User: The target is an Acetobacteraceae protein containing a lysozyme inhibitor LprI N-terminal domain.

Target sequence: MKPVWVLFLAIYLLASPAGAQTIRTDYPACDLMAQHELVGTVGAEITDPQQAHIAERANILQADIGTARKARRISQRLADRLWRKVEDVRKNANTLKRNQAFLGAAERASYDRQLDSIAGTLCR

Starting nanobody, numbered sequentially: DVQLVESGGGVVQPGGSLRLSCVASGYIFRFFLAGWYRQAPGKEREKVAHIYYSGSTNYADSAKGRFTISRDESKNTVYLQMNSLRPEDTAAYYCRALLPGSPDYYWGQGTLVTVSS

Here is the predicted structure of the unmutated complex.
């Protein structure tokens, strides 16, 4: 009796290779999984943990934009635009926290998606 | 101004271990992010490991299970413990940190690791 499992398994275990990764290892902001897991520092100025998370991501992403500009990997105009978009996310999160005294998980996820889009433009 | 100084590099045989240290001189004791990078001759610099202020860590695939990044805040020091070293780990290893109040990363001068028979 011949094992049928060997032929079947060999045929269906060929997975397509993942697309070529273009993630730059010098840019922590490009590791979106790690960035989503950041735990921000809560203190006197930022008392909400979700607000602190957004602020920490913004700090890292703005530094990485600056690094990319100094390496001339992006134009000054693009660097300025991306930096301002990050600053707008930070300011919007701060305003929302001030208005409702906290950030919920849904609001954090929305701000994370906005930061992901900005990072995607930097990390291409 | 802050300076990062690496030490602990050297020549080891395959399967050996080294511990790299990165001391931050000056009065700054906190970072948003610190990490180790390496550059082999003729290659681009690549991430080895990151450690965030929270203590969360992130490793390159080539380092997972063999290397451990850690810190001692009282000594302003970040460490890289490298075990089970292989010839392909031969590189200059650089410490990098993002500090509060700075728009830029700080880099160390590098320490050379050579893994050979």
């Amino acid at each position: 009796m011949k094992p049928v499992w060997v032929l079947f398994l060999a045929i269906y275990l060929l997975a397509s290779p993942a697309g070529a990764q273009t993630i730059r290892t010098d840019y922590p902001a490009c590791d979106l999984m790690a960035q989503h897991e950041l735990v921000g520092t809560v203190g006197a100025e930022i008392t909400d943990p979700q607000q602190a998370h957004i602020a920490e991501r913004a700090n890292i992403l703005q530094a990485d934009i600056g690094t990319a500009r100094k390496a001339r990997r992006i134009s000054q105009r693009l660097a300025d635009r991306l930096w301002r978009k990050v600053e707008d996310v930070r300011k919007n999160a701060n305003t929302l926290k001030r208005n409702q005294a906290f950030l919920g998980a849904a609001e954090r996820a929305s701000y994370d998606r906005q930061l992901d889009s900005i990072a995607g433009t930097l990390c291409r | 101004d802050v300076q990062l100084v690496e030490s602990g590099g050297g020549v080891v045989q395959p399967g050996g271990s080294l511990r790299l240290s990165c001391v931050a001189s000056g009065y700054i004791f906190r970072f948003f992010l610190a990490g180790w990078y390496r550059q082999a001759p003729g290659k681009e610099r690549e991430k080895v490991a990151h450690i965030y202020y929270s203590g969360s860590t992130n490793y390159a695939d080539s380092a997972k299970g063999r290397f451990t990044i850690s810190r001692d805040e009282s000594k302003n020091t970040v460490y890289l413990q490298m075990n089970s070293l292989r010839p392909e780990d031969t590189a200059a290893y650089y410490c990098r940190a993002l500090l509060p109040g700075s728009p830029d990363y700080y880099w160390g001068q590098g320490t050379l690791v050579t893994v050979s028979s």

Advisor: Every structure and binding effect described here is computed, not measured.

User: How would p.Arg30Ile/p.Tyr52Asp change the binder's engagement with the target?

Advisor: Predicted engagement weakens sharply, and no reliable pose emerges. In the parent, here the starting design, CDR2's Tyr52 hydrogen-bonds to target Gln35 and rests against Leu38 and Ile60. A short, charged aspartate probably suits those hydrophobic neighbours poorly. CDR1's Arg30 has no lasting target contact, but its swap may contribute too.

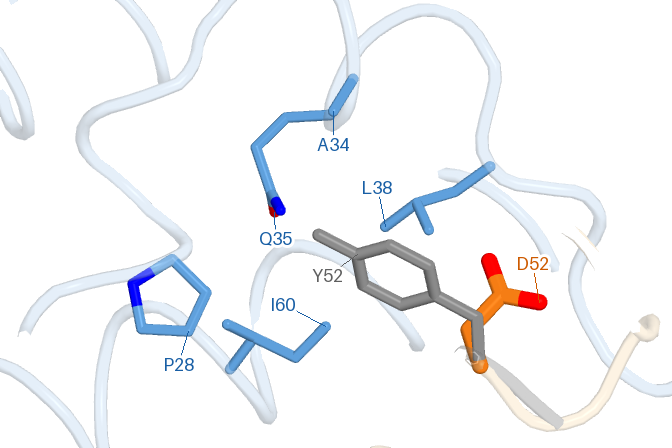
The p.Tyr52Asp swap on the parent's pose near Gln35, Leu38 and Ile60, with the old side chain gray, the new one orange and target residues blue. Throughout, dashed lines are the polar contacts of just the one model drawn; the description keeps to bonds found in a majority of the models.

User: Should p.Leu33Tyr/p.Leu98His go into affinity maturation?

Advisor: No; predicted binding falls steeply, leaving no dependable pose. Leu33 in CDR1 lies against target Pro28, and Leu98 in CDR3 against Ile60 and Ala63. Tyrosine's bulk or histidine's polarity could spoil these nonpolar contacts.

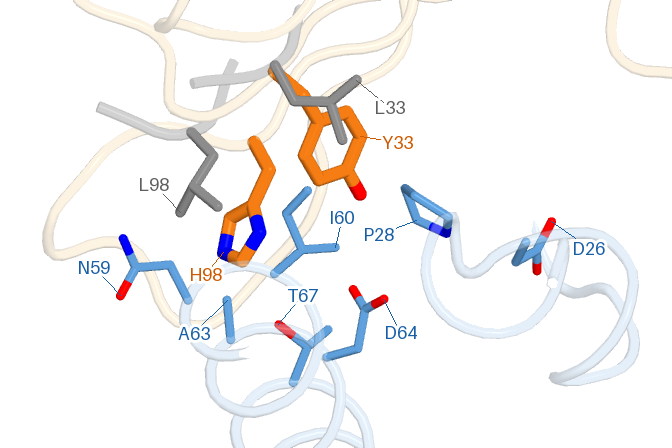
The p.Leu33Tyr/p.Leu98His swaps near target Pro28, Ile60 and Ala63.

User: Is binding preserved, improved or reduced following p.Tyr52Asn/p.Leu98Lys?

Advisor: Greatly reduced in the prediction, with placement uncertain. Both original side chains touch target Ile60, and their replacements, one polar and one charged, seem poor covers for that hydrophobic surface. Either could be responsible.

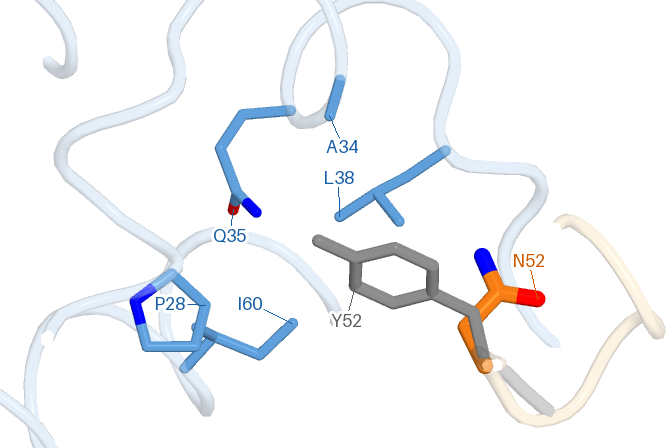
The p.Tyr52Asn swap on the parent's pose, near target Leu38 and Ile60.

User: Is p.Tyr52Met a favourable change?

Advisor: No, it is predicted to be highly unfavourable and yields no trustworthy pose. This lone swap suggests that hydrophobicity is not enough: flexible methionine lacks both the flat ring that meets target Leu38 and Ile60 and the hydroxyl available to Gln35.

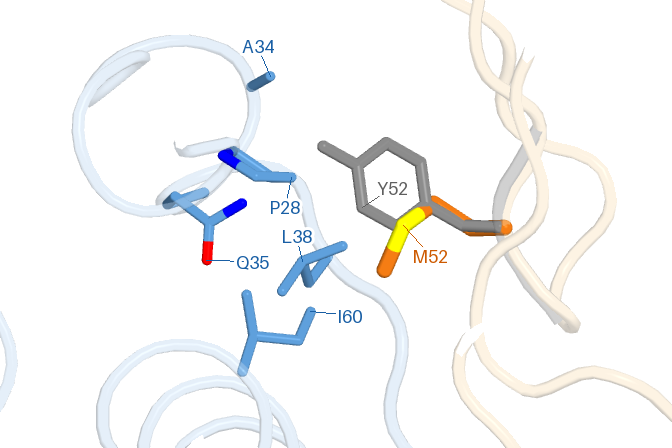
The p.Tyr52Met swap on the parent's pose, near target Gln35, Leu38 and Ile60.

User: Suppose p.Pro100Arg is introduced. What happens to binding?

Advisor: Predicted binding increases, and this design becomes the parent. Pro100 in CDR3 has no stable hold on the target, whereas arginine leans on Thr41 and forms a salt bridge with Glu56. Its length and positive charge appear to bring this acidic patch within reach.

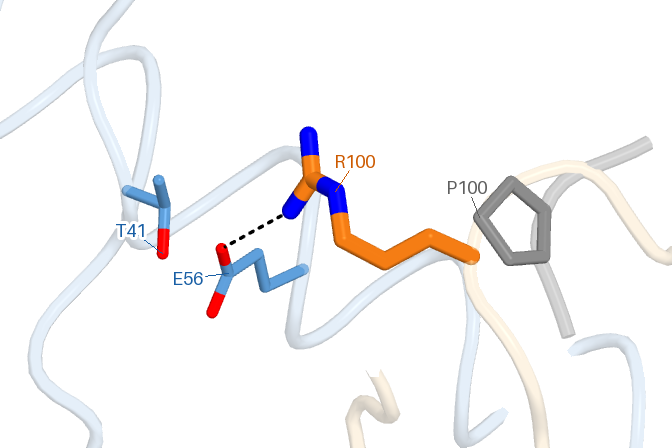
The p.Pro100Arg swap beside target Thr41 and Glu56.

User: What would p.Phe32Leu/p.Leu33Ile do to engagement?

Advisor: Modelled engagement strengthens, so both CDR1 swaps carry forward. Leu32 meets target Glu56 and Asn59 as phenylalanine does, and Ile33 still touches Pro28. Elsewhere, binder Tyr37 and Arg96 let go of target Asp26, and binder Lys47 stops resting on Thr25. These contacts do not explain the gain.

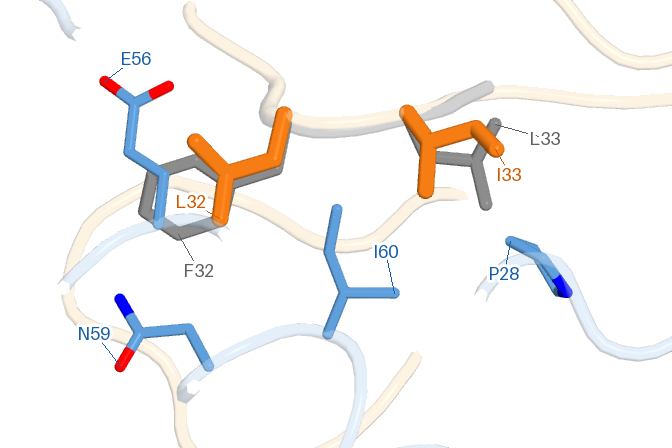
The p.Phe32Leu/p.Leu33Ile swaps near target Pro28, Glu56 and Asn59.

User: Does p.Tyr105His belong in the maturation round?

Advisor: No; it is expected to undermine binding badly. CDR3's Tyr105 lies against target Ala63 and hydrogen-bonds to Asp64. Histidine keeps a bond to Asp64 but touches Pro28 and Thr67 instead of Ala63, and the pose shifts. Tyrosine's greater reach may be needed to seat the binder.

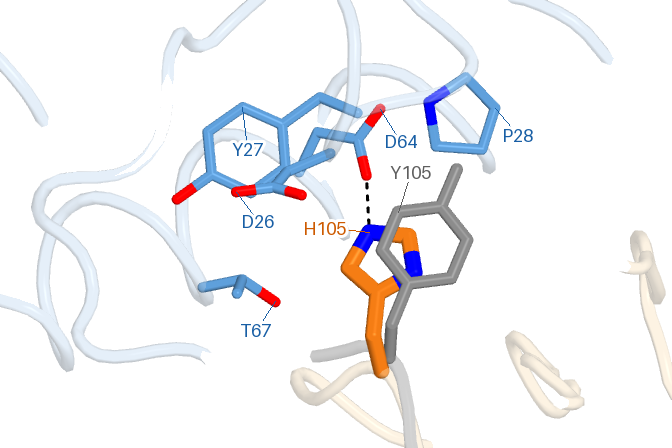
The p.Tyr105His swap near target Pro28, Asp64 and Thr67, with the parent overlaid on the new pose.

User: Following p.Leu32Ile/p.Tyr105Leu, is binding preserved, improved or reduced?

Advisor: Heavily reduced, by prediction, without a credible pose. Leucine at 105 cannot supply tyrosine's hydrogen bond to target Asp64, a plausible cause. Isoleucine's branching at 32 might also disturb the fit against Glu56 and Asn59.

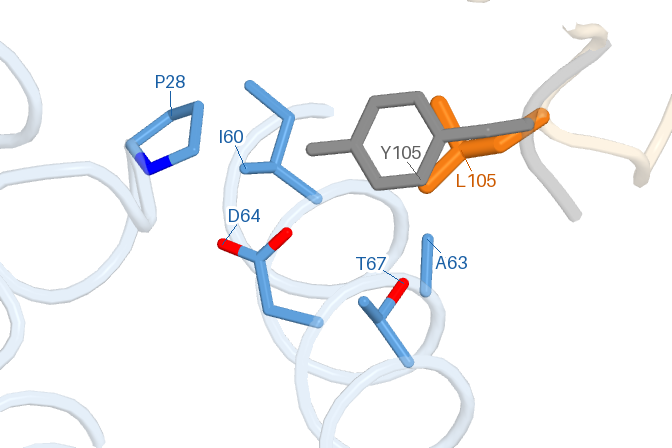
The p.Tyr105Leu swap on the parent's pose, near target Ala63 and Asp64.

User: Would p.Pro103Asn be favourable?

Advisor: Yes, it is predicted to help, and it joins the parent. Pro103 in CDR3 only grazes target Ala63. Asparagine settles against Asn59 and Gln62, hydrogen-bonds to Gln62 and makes a backbone-to-backbone bond with Ala63. Its amide likely suits this polar stretch of helix, and removing proline frees the backbone. Meanwhile, binder Glu44 gains a salt bridge with target Arg73, and binder Leu32 leaves Asn59.

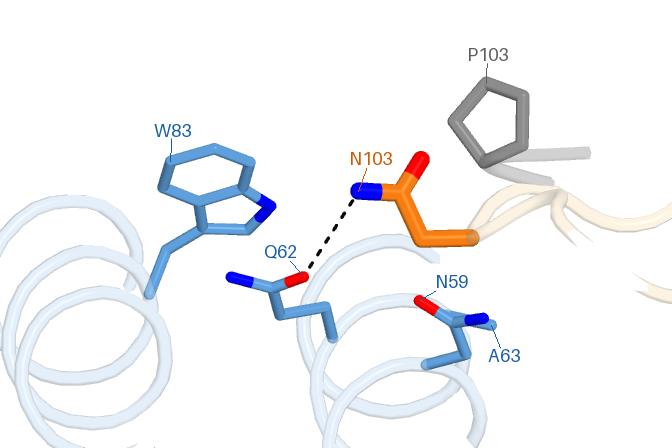
The p.Pro103Asn swap beside target Asn59, Gln62 and Ala63.

User: What happens to binding with p.Asn103Arg?

Advisor: Computed binding stays about level, so the parent keeps asparagine. Arginine retains the contacts with target Asn59 and Gln62 and adds a salt bridge to Glu87. However, it loses the backbone bond to Ala63 and approaches the positively charged Arg90, which may cancel the benefit.

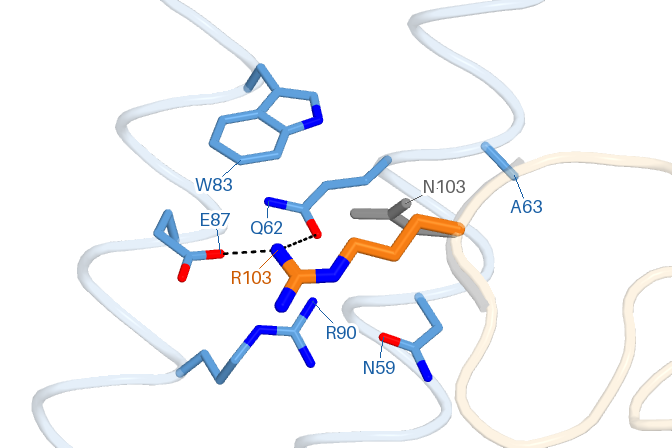
The p.Asn103Arg swap near target Gln62, Glu87 and Arg90.

User: How would p.Arg100His affect engagement?

Advisor: Predicted engagement is far weaker, and the pose is unresolved. In this parent, Arg100 rests on target Thr41, though its salt bridge to Glu56 no longer appears. Shorter, mostly neutral histidine may fit poorly here. Lost contact alone cannot explain so large a drop, since the earlier proline manages without it.

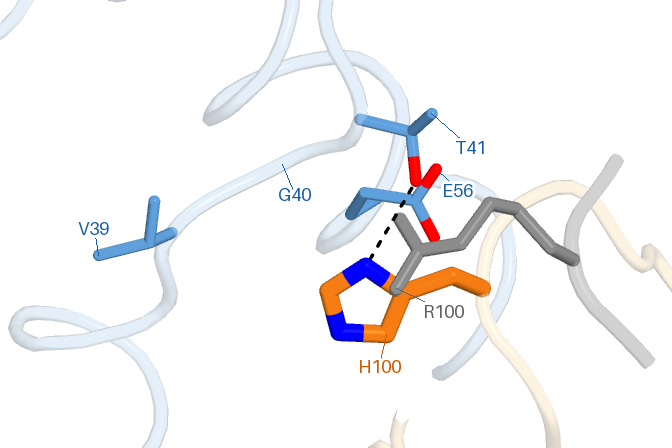
The p.Arg100His swap near target Thr41 and Glu56.

User: Should p.Tyr52His/p.Tyr105Ser go into maturation?

Advisor: No; modelled binding suffers severely, with no convincing pose. Tyr52 engages target Gln35 and Leu38, and Tyr105 engages Ala63 and Asp64. Histidine offers a smaller, more polar ring and serine none, so both sites probably lose packing, though their effects cannot be separated.

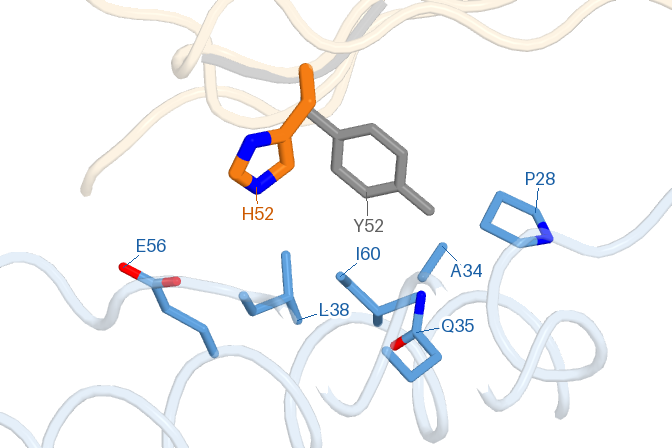
The p.Tyr52His swap on the parent's pose, near target Gln35 and Leu38.

User: Does p.His50Gln/p.Tyr53Glu preserve, improve or reduce binding?

Advisor: It reduces predicted binding, and the binder adopts another pose. In CDR2, His50's packing on target Pro28 gives way to a glutamine hydrogen bond with Asp31. Tyr53 only brushes Thr41, while glutamate contacts Leu38 and Val39 and bonds to Val39's backbone, but sits close to Glu56. Charge repulsion or the lost Pro28 contact may outweigh the new bonds.

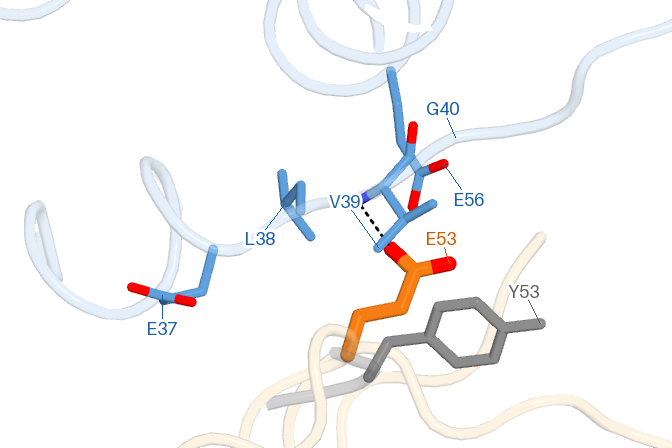
The p.Tyr53Glu swap near target Leu38, Val39 and Glu56, with the parent overlaid on the new pose.

User: Is p.Leu32Phe/p.Asp104Ala favourable?

Advisor: No, it is strongly unfavourable in the prediction, and the pose changes. Leu32 now fits against target Glu56 and Ile60, whereas phenylalanine just skims Ile60. In CDR3, alanine gives up Asp104's salt bridge to target Lys70 and makes no lasting contact. Earlier parents tolerate Phe32, so the missing bridge is the likelier cause, although this trial does not isolate it.

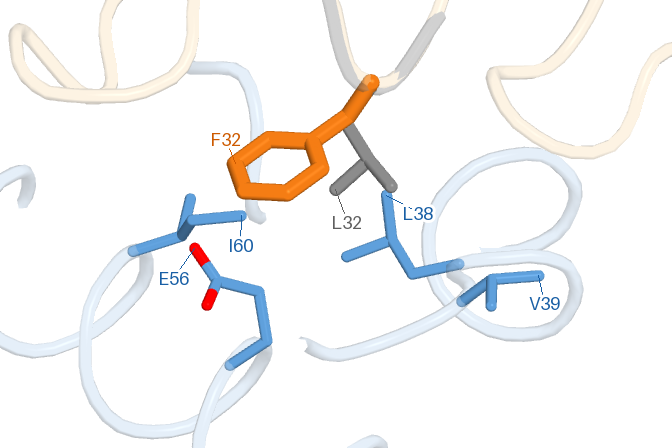
The p.Leu32Phe swap near target Glu56 and Ile60, with the parent overlaid on the new pose.

User: Suppose p.Ile33Val/p.Tyr52Phe is introduced. What happens?

Advisor: Predicted binding increases, and both swaps enter the parent. Val33 keeps target Pro28 but releases Ile60. Phe52 gives up the hydrogen bond to Gln35 and, besides Leu38, now meets Pro28, Ala34 and Ile60. This suggests that the ring matters more than the hydroxyl in that nonpolar patch, though the swaps share the credit. Binder Tyr53 also gains contact with Leu38 and bonds to the backbone of Val39 and Gly40, while binder Lys47 loses its bond to Thr25's backbone.

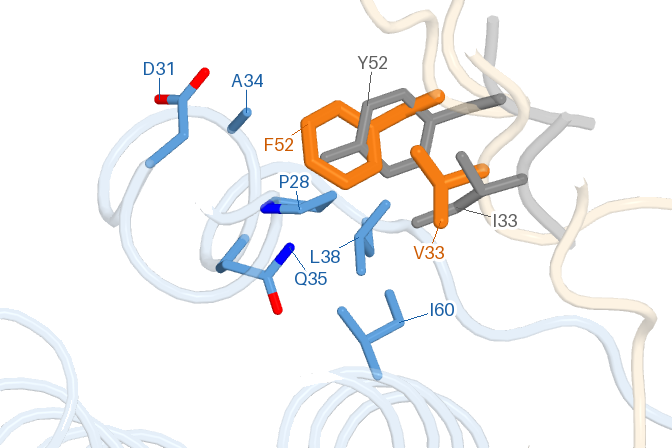
The p.Ile33Val/p.Tyr52Phe swaps among target Pro28, Ala34, Leu38 and Ile60.

User: How would p.Arg96Lys change engagement?

Advisor: Predicted engagement is essentially unchanged, so the parent stands. Arg96 in CDR3 lightly touches target Pro28, Asp64 and Thr67, and lysine, also positive, grazes the first two. New hydrogen bonds from binder Lys47 to Thr25's backbone and from binder Asn58 to Asp31 bring no evident gain.

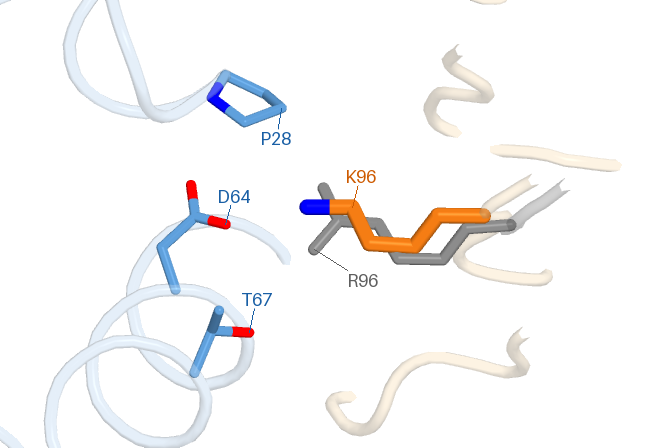
The p.Arg96Lys swap near target Pro28, Asp64 and Thr67.

User: Which design is best overall, and what does this target want?

Advisor: The best carries p.Phe32Leu/p.Leu33Val/p.Tyr52Phe/p.Pro100Arg/p.Pro103Asn. It is predicted to bind far better than the starting nanobody, with a confidently modelled interface.

Final sequence: DVQLVESGGGVVQPGGSLRLSCVASGYIFRFLVAGWYRQAPGKEREKVAHIFYSGSTNYADSAKGRFTISRDESKNTVYLQMNSLRPEDTAAYYCRALLRGSNDYYWGQGTLVTVSS

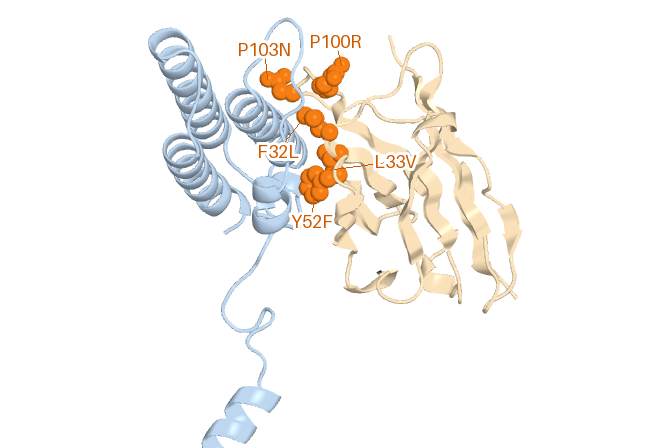
The final complex, with the target pale blue, the binder pale orange and side chains differing from the start as orange spheres.

The predictions favour hydrophobic cover for target Pro28, Ala34, Leu38, Ile60 and Ala63. That comes from a six-membered aromatic ring at binder position 52 and aliphatic side chains at 32, 33 and 98, with His50 also against Pro28.

Around that core, they favour polar partners. Binder Tyr53 bonds to target Glu56 and the backbone of Val39 and Gly40, and Arg100 rests on Thr41. Asparagine or arginine at 103 bonds to Gln62, Asp104 pairs with Lys70, and Tyr105 both packs and bonds at Asp64. Position 96 accepts arginine or lysine.

They disfavour methionine at 52 and histidine at 100 or 105. Evidence from paired swaps, which is less certain, also argues against polar or charged residues at 52 and 98, tyrosine at 33, leucine or serine at 105, an acid at 53 beside target Glu56, and removing the charge at 104.